# Editing a nanobody against a Methylobacterium DUF6894 protein

Our starting design was a nanobody modelled against a DUF6894 domain-containing protein from Methylobacterium. All the structures and binding effects we discuss came from computer prediction, not from the bench.

The target sequence: MPRYFIDLHDGSQPIHDEVGFDLPDLPAARAKVTRIMSAIARDMLPDVERQDYVACVRDGVGKVVYRARLSLAAEMVE

The starting nanobody, numbered sequentially rather than by an antibody scheme: QVQLVESGGGLVQAEGSLRLSCLVSGDVHLVLFIGWYRQAPGKQREFVARISFSGTLNYADSVRGRFTISKDNSKKTLYLQMGSLQPEDTAVYYCRLVIDLDYWGQGTQVTVSS

The two are predicted to dock like this:
């Protein structure tokens, strides 16, 4: 089973995934990133201003093969 | 298999302090959030405090300045230091861990007497 590594960024210190996940193919890795991004979006606090999250999928040889961004931009309107 | 076990609850006088612990066991990497929620009798479970994967701390307004969340990765333990406790803080306190699924502990009872 191939191994994929999922790195996360939120604009501060990133997590580098040194352990990885055994996933059958790239579509499975993309589905896992979608679940991660969905979990982040669900748990955004009502007054959170920080709004950019990036996930990068690396394959077993270290090549980035997929990237996803979750962004929210919000402002008070006078 | 991820398991969360809370401890440190109990009965305390108003203005008192308690420290809750949450022991994390199992194979855990890429934690998105780890934190505390609470549920008072007859109320919905509410957010208390959390630590994000990047180390950002967030607190509910009702506890900001009184509670401090922290973790010790070497002991796989999350803490909640609760100070200046009031009767309104009486609740069952739950540890929560988010990877891409939710994991919850069994809860620990905190009772603040007036």
């Amino acid at each position: 089973m191939p191994r994929y590594f999922i790195d996360l960024h939120d604009g501060s210190q990133p997590i580098h995934d040194e352990v990885g996940f055994d996933l059958p193919d790239l579509p499975a890795a993309r589905a896992k990133v979608t679940r991660i991004m969905s979990a982040i979006a669900r748990d955004m606090l009502p007054d959170v201003e920080r709004q950019d999250y990036v996930a990068c999928v690396r394959d077993g040889v270290g090549k980035v093969v997929y990237r996803a961004r979750l962004s929210l931009a919000a402002e008070m309107v006078e | 298999q991820v398991q969360l076990v809370e401890s440190g609850g109990g009965l305390v006088q108003a203005e008192g302090s308690l420290r809750l612990s949450c022991l994390v066991s199992g194979d855990v990497h890429l934690v998105l959030f780890i934190g505390w929620y609470r549920q008072a009798p007859g109320k919905q479970r509410e957010f208390v405090a959390r630590i994000s994967f990047s180390g950002t701390l967030n607190y509910a307004d009702s506890v900001r300045g009184r509670f401090t969340i922290s973790k010790d990765n070497s002991k796989k333990t999350l803490y909640l230091q609760m100070g200046s406790l009031q009767p309104e803080d009486t609740a069952v306190y739950y540890c929560r861990l988010v990877i891409d699924l939710d994991y919850w502990g069994q809860g620990t009872q905190v009772t603040v007497s007036s």

From CDR1, His29 and Leu30 lay around the target's Phe21, while Leu32 and Phe33 rested against a target helix. In CDR2, Phe53 sat among the target's Leu8, Ile15 and Tyr53, and Arg50 reached the backbone of its Asp43. CDR3 paired charges along the helix: Asp100 with the target's Lys32 and Arg35, Asp102 with its Arg42, and Arg96 with its Asp43.

## 1. Positions 53, 98 and 99

We begin with F53S, V98P and I99L, which greatly reduced predicted binding. The model could no longer place the nanobody reliably. Serine lacked the ring that had covered the target's Leu8, Ile15 and Tyr53, and proline may have distorted CDR3, but the causes could not be separated. The start remained the running best.

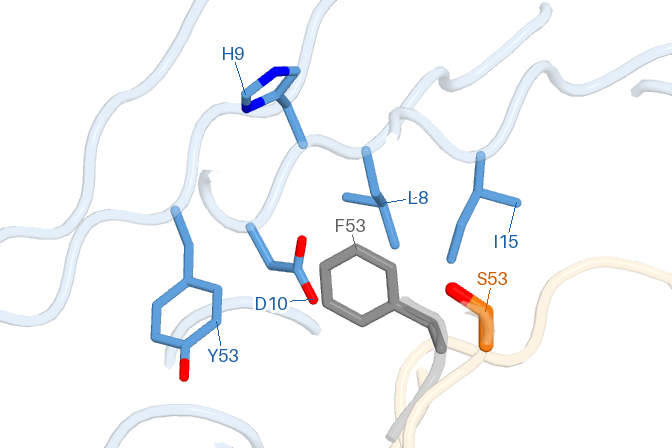
F53S beside the target's Leu8, Ile15 and Tyr53, with the old side chain gray, the new one orange and target residues blue. Here and below, any dashes link polar atoms that lie close in one sampled model; the discussion ignores those that don't recur across predictions.

## 2. Positions 30 and 101

With L30Y and L101D, the modelled interaction got stronger. Leu30 had touched the target's Ile6, Leu8 and Phe21. Tyrosine gave up Leu8 but added Ile15, Asp17 and Ile36, plus a hydrogen bond to the Ile6 backbone. Position 101 made no lasting contact in either form, so fuller coverage by the ring was a plausible, though unisolated, explanation. Both edits were carried forward.

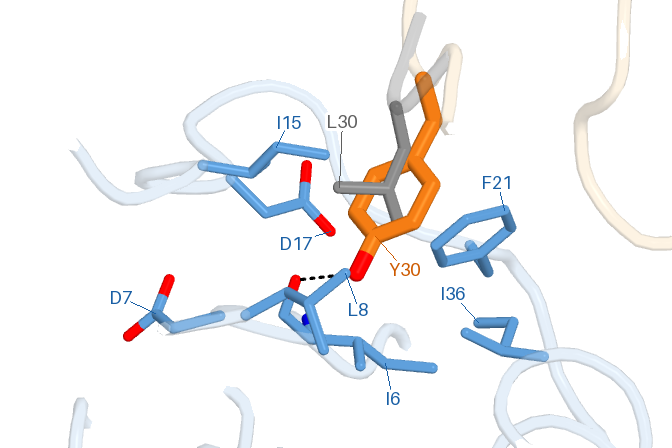
L30Y among the target's Ile6, Ile15, Asp17, Phe21 and Ile36.

## 3. Positions 33, 58 and 102

Together, F33Y, N58H and D102T improved predicted binding. The binder's residue 33 still leaned on the target's Asp43, and its residue 58 on Leu45. Thr102 replaced a salt bridge to the target's Arg42 with a hydrogen bond. These contacts did not explain the gain. All three edits joined the running best.

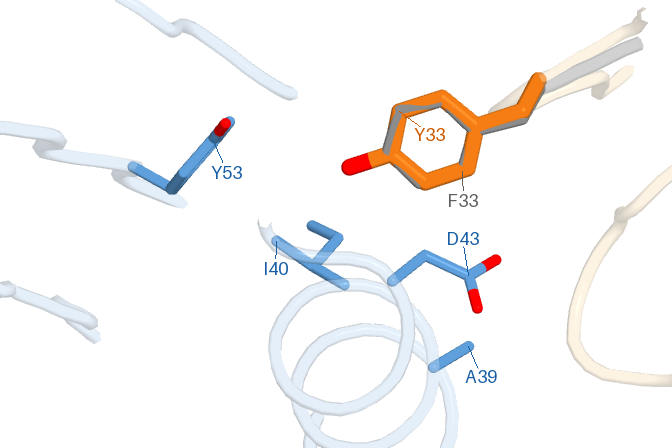
F33Y near the target's Ile40, Asp43 and Tyr53.

## 4. Positions 30 and 102

Y30L and T102D, both returns to starting residues, were predicted to be harmful. Asp102 recovered its salt bridge with the target's Arg42, but Leu30 lost the backbone hydrogen bond and the reach to the target's Asp17 and Ile36. The restored charge pair apparently could not offset the missing ring, and neither edit was kept.

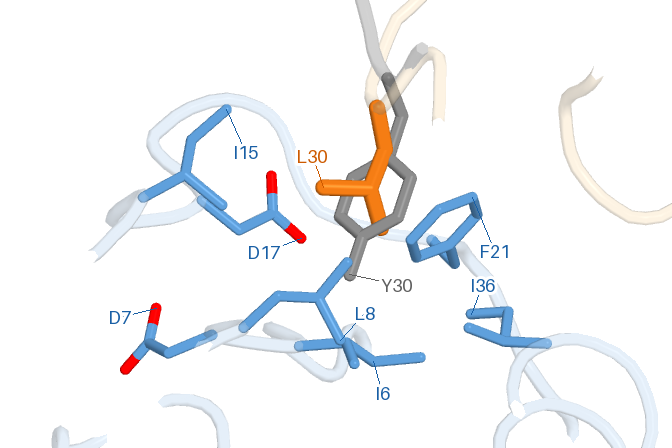
Y30L beside the target's Ile6, Leu8, Ile15 and Phe21.

## 5. Positions 96 and 100

R96I with D100N was predicted to destabilize the complex severely. Ile96 lost the salt bridge to the target's Asp43, which the binder's Arg50 took up. Asn100 still touched the target's Lys32 but, being neutral, lost the salt bridges to Lys32 and Arg35. Removing two charges that complemented the helix probably explained the drop. The running best stood.

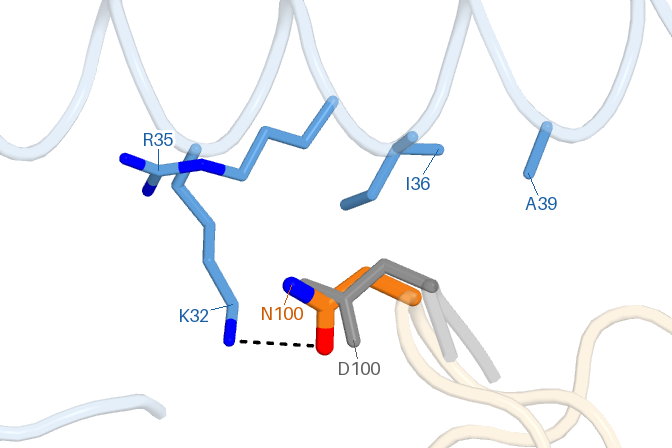
D100N facing the target's Lys32, Arg35 and Ile36.

## 6. Position 54

S54F alone weakened the modelled interaction. Ser54 had hydrogen-bonded to the target's Asp10. The new ring spread over the target's Leu8, Ile15 and Tyr53, while the binder's own Phe53 lost contact with Asp10 and Tyr53. The two rings seemed to compete for one patch, at the cost of a polar bond, and serine stayed.

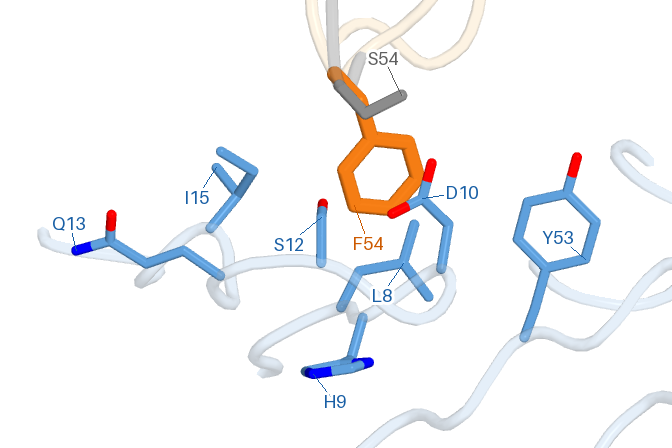
S54F near the target's Leu8, Asp10, Ile15 and Tyr53.

## 7. Positions 96 and 99

Predicted binding was reduced by R96Y and I99A. Tyr96 found no stable partner where arginine had paired with the target's Asp43, and Ala99 only grazed the target's Ala39. The binder's Asp100 and Asp101 gained interactions with the target's Arg35, which may have made this loss milder than in step 5. Both edits were dropped.

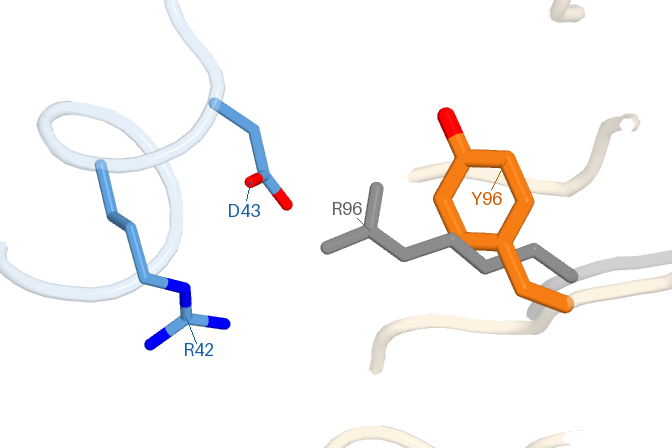
R96Y beside the target's Arg42 and Asp43.

## 8. Position 99

The single edit I99T was predicted to stabilize the complex. Isoleucine had made no consistent contact, and threonine merely brushed the target's Ala39. Elsewhere, the binder's His29 regained a hydrogen bond to the target's Asp17. A smaller, more polar residue may have suited this loop position, but direct contacts offered little explanation. This became the running best.

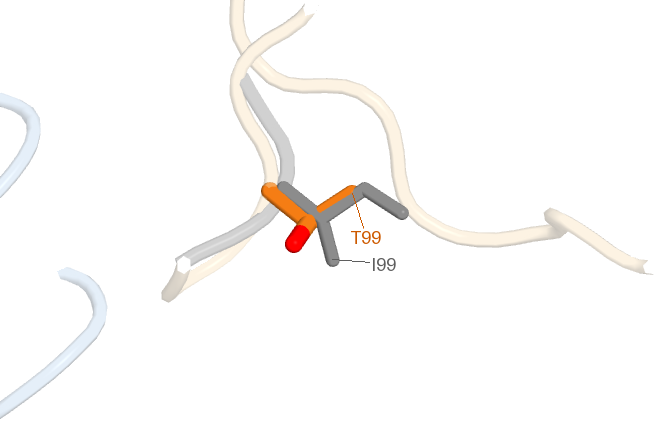
I99T, with no target residue close enough to be drawn.

## 9. Positions 30, 100 and 101

Y30N, D100W and D101W were predicted to be very harmful, leaving no trustworthy docked arrangement. In the running best, both aspartates formed salt bridges with the target's Arg35, and Tyr30 covered a largely hydrophobic patch. These edits put bulky neutral rings at the charged site and a small amide at the greasy one. Either mismatch could have mattered, and none of the edits was kept.

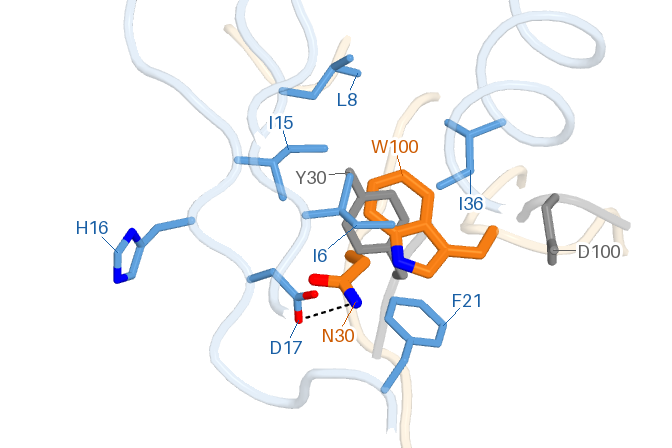
D100W and Y30N, shown with the target's Ile6, Ile15, Phe21 and Ile36.

## 10. Positions 33, 53 and 100

The modelled interaction got much weaker with Y33F, F53Y and D100N. Both aromatic swaps preserved their contacts, and the binder's new Tyr53 even hydrogen-bonded to the target's Asp10. Asn100, however, again lost the salt bridges to the target's Lys32 and Arg35. That made the missing charge the leading suspect, and the running best was unchanged.

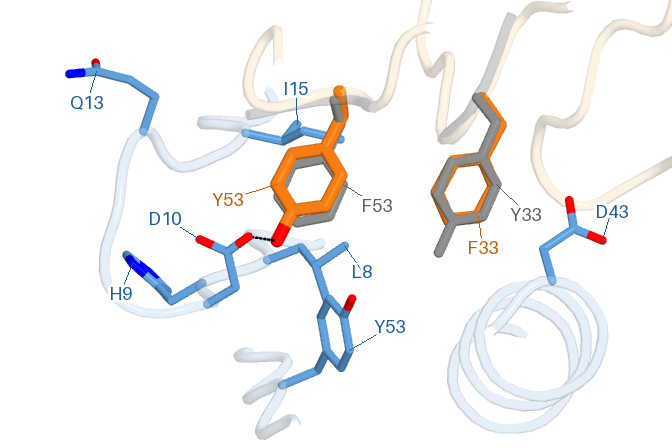
F53Y and Y33F with the target's Leu8, Asp10, Ile15, Asp43 and Tyr53.

## 11. Position 30

On its own, Y30I reduced predicted binding. Isoleucine touched only the target's Asp17 and Phe21, losing Ile6, Ile15, Ile36 and the backbone hydrogen bond. Being hydrophobic was evidently not enough, perhaps because a short, branched side chain could not span the patch. Tyrosine stayed.

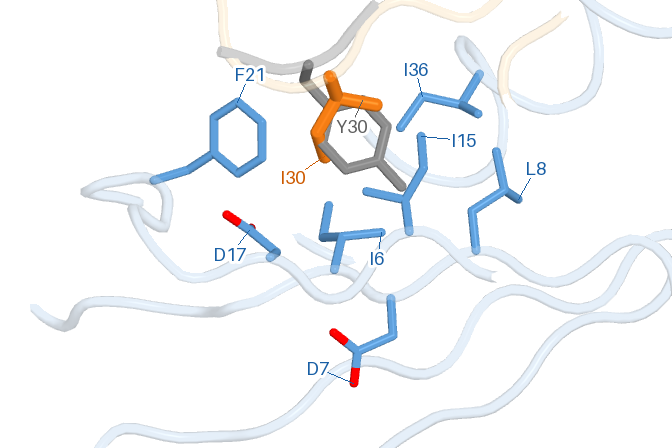
Y30I among the target's Ile6, Ile15, Asp17, Phe21 and Ile36.

## 12. Position 32

L32D was predicted to destabilize the complex drastically, and the model settled on no dependable binding position. Leu32 had rested against the target's Ile36 and Ile40. Burying a carboxylate against those side chains would strip away its water without supplying a partner, a likely reason for the result. Leucine was retained.

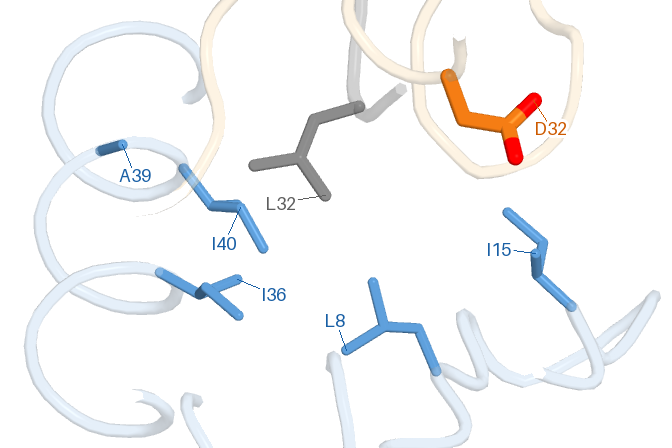
L32D facing the target's Ile36 and Ile40.

## 13. Positions 31 and 50

Predicted binding fell sharply with V31N and R50Y. Asn31 lost valine's faint contact with the target's Ile15. Tyr50 kept the hydrogen bond to the backbone of the target's Asp43 but lost Leu45, and CDR1 contacts shifted too. Losing a positive charge near Asp43 may have contributed, though the contacts only partly explained so large a drop. Neither edit was kept.

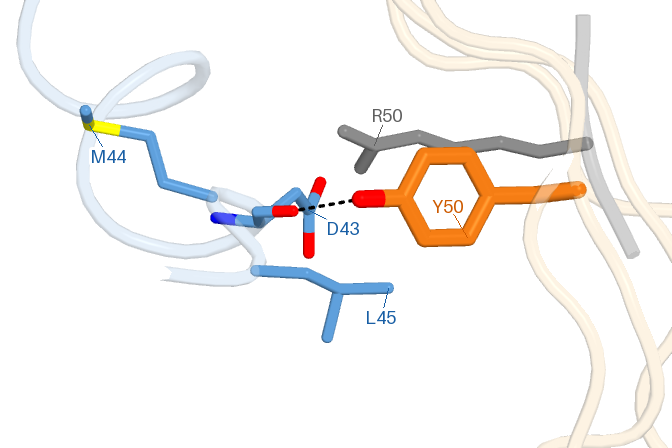
R50Y beside the target's Asp43, Met44 and Leu45.

## 14. Positions 33, 50 and 96

Y33V, R50M and R96T together made the modelled interaction far weaker. All three original residues had engaged the target's Asp43. Now Val33 touched the target's Met44 instead, Met50 only skimmed Asp43 and Leu45, and Thr96 had no regular partner. Leaving that acidic residue almost unattended was the likely cost, and the running best held.

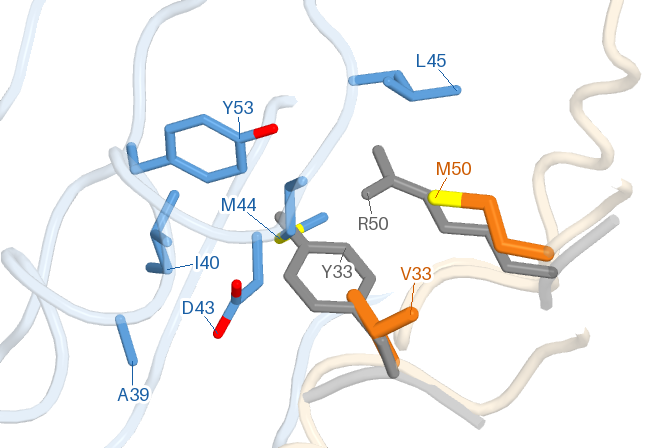
Y33V and R50M around the target's Asp43, Met44 and Leu45.

## 15. Positions 29, 53 and 54

The combination of H29L, F53V and S54L was predicted to be highly harmful. Leu29 lost the hydrogen bond to the target's Asp17, and Val53 scarcely reached the target's Leu8 and Ile15. Leu54 traded hydrogen bonds to the target's Asp10 and Ser12 for simple contact with Asp10 and Ile15. These aliphatic residues seemed to replace neither the rings nor the polar bonds, and all were discarded.

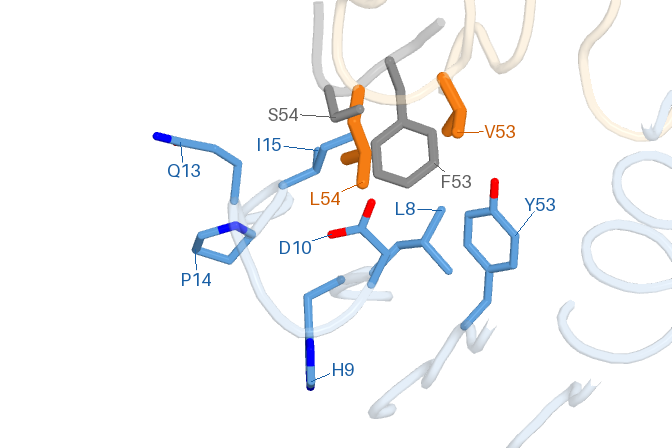
F53V and S54L near the target's Leu8, Asp10, Ile15 and Tyr53.

## 16. Positions 32 and 53

L32F and F53W greatly reduced predicted binding. Phe32 exchanged the target's Ile36 for Leu8, while Trp53 lost Leu8 and hydrogen-bonded to the backbone of the target's Gln13. Other hydrogen bonds appeared, but the binder's Ser54 lost its bond to the target's Asp10, and Asp100 its salt bridge to Arg35. The larger rings may have pushed the interface out of register. Both were dropped.

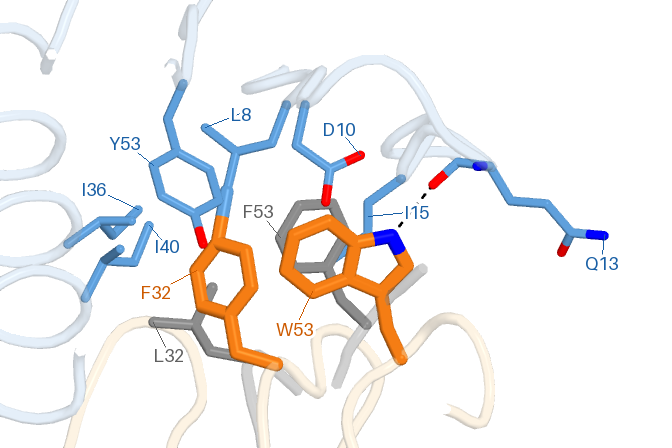
F53W and L32F with the target's Leu8, Gln13, Ile15, Ile36 and Ile40.

## 17. Positions 31, 32 and 100

With V31T, L32F and D100S, the complex was predicted to be much less stable. Thr31 grazed the target's Ile15 as valine had, and Phe32 added Leu8 to its helix contacts. Ser100 touched only the target's Ile36, with both salt bridges gone. Lost charge was again a likely cause, though crowding by Phe32 could also have contributed. The running best stayed in place.

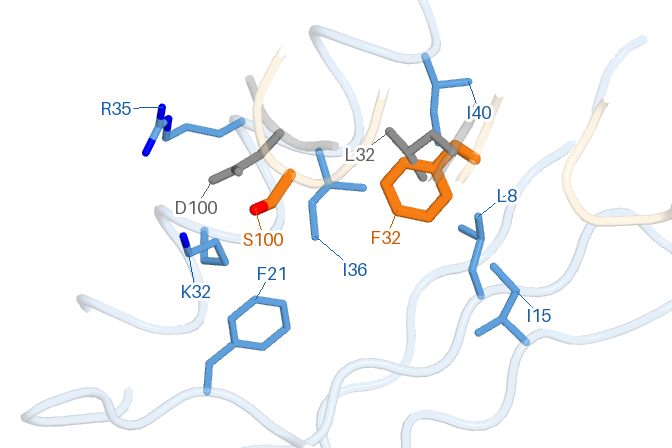
D100S and L32F beside the target's Lys32, Arg35, Ile36 and Ile40.

## 18. Position 30

Y30F left predicted binding essentially unchanged. Phenylalanine lost the backbone hydrogen bond and the target's Asp17, but kept Ile6, Ile15, Phe21 and Ile36 and added Leu8. Set beside Y30I, this suggested that the ring mattered more than its hydroxyl. The running best kept tyrosine.

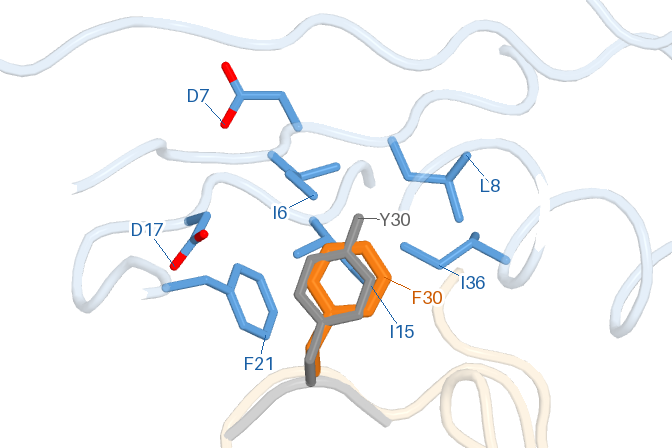
Y30F among the target's Ile6, Leu8, Ile15, Phe21 and Ile36.

## What the predictions favored

The overall best design came from step 8 and carried L30Y, F33Y, N58H, I99T, L101D and D102T. Its interface was modelled with confidence, and its predicted binding was greatly improved over the start.

Its sequence: QVQLVESGGGLVQAEGSLRLSCLVSGDVHYVLYIGWYRQAPGKQREFVARISFSGTLHYADSVRGRFTISKDNSKKTLYLQMGSLQPEDTAVYYCRLVTDDTYWGQGTQVTVSS

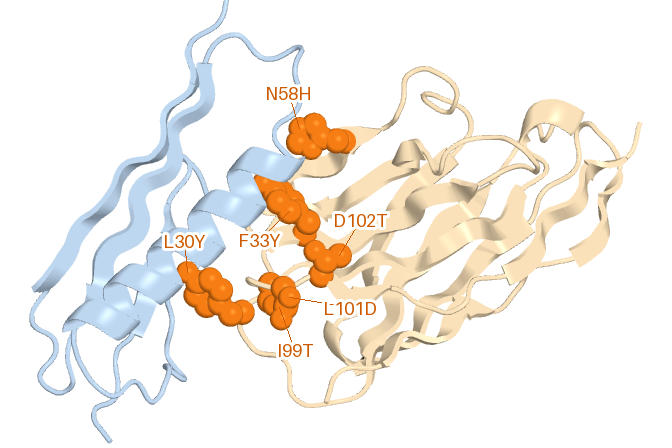
The whole final complex, with the target pale blue, the binder pale orange and side chains that differ from the start as orange spheres.

On the target's hydrophobic surface, the predictions favored tyrosine or phenylalanine at binder position 30, spanning Ile6, Ile15, Phe21 and Ile36, and leucine at 32 against Ile36 and Ile40. They favored Phe53 over the target's Leu8 and Ile15, with a small, polar Ser54 bonding to its Asp10, and His29 reaching its Asp17.

Along the helix, they favored complementary charges: the binder's Asp100 and Asp101 toward the target's Lys32 and Arg35, and its Arg96, Arg50 and Tyr33 around the target's Asp43. Threonine suited binder position 99, and a neutral Thr102 was acceptable beside the target's Arg42.

The clearest things to avoid, each tested alone, were an acidic residue at binder position 32, isoleucine at 30 and a second ring at 54. Designs that neutralized Asp100, replaced either arginine or changed Phe53 also fared worse in the predictions, although those edits always came with others.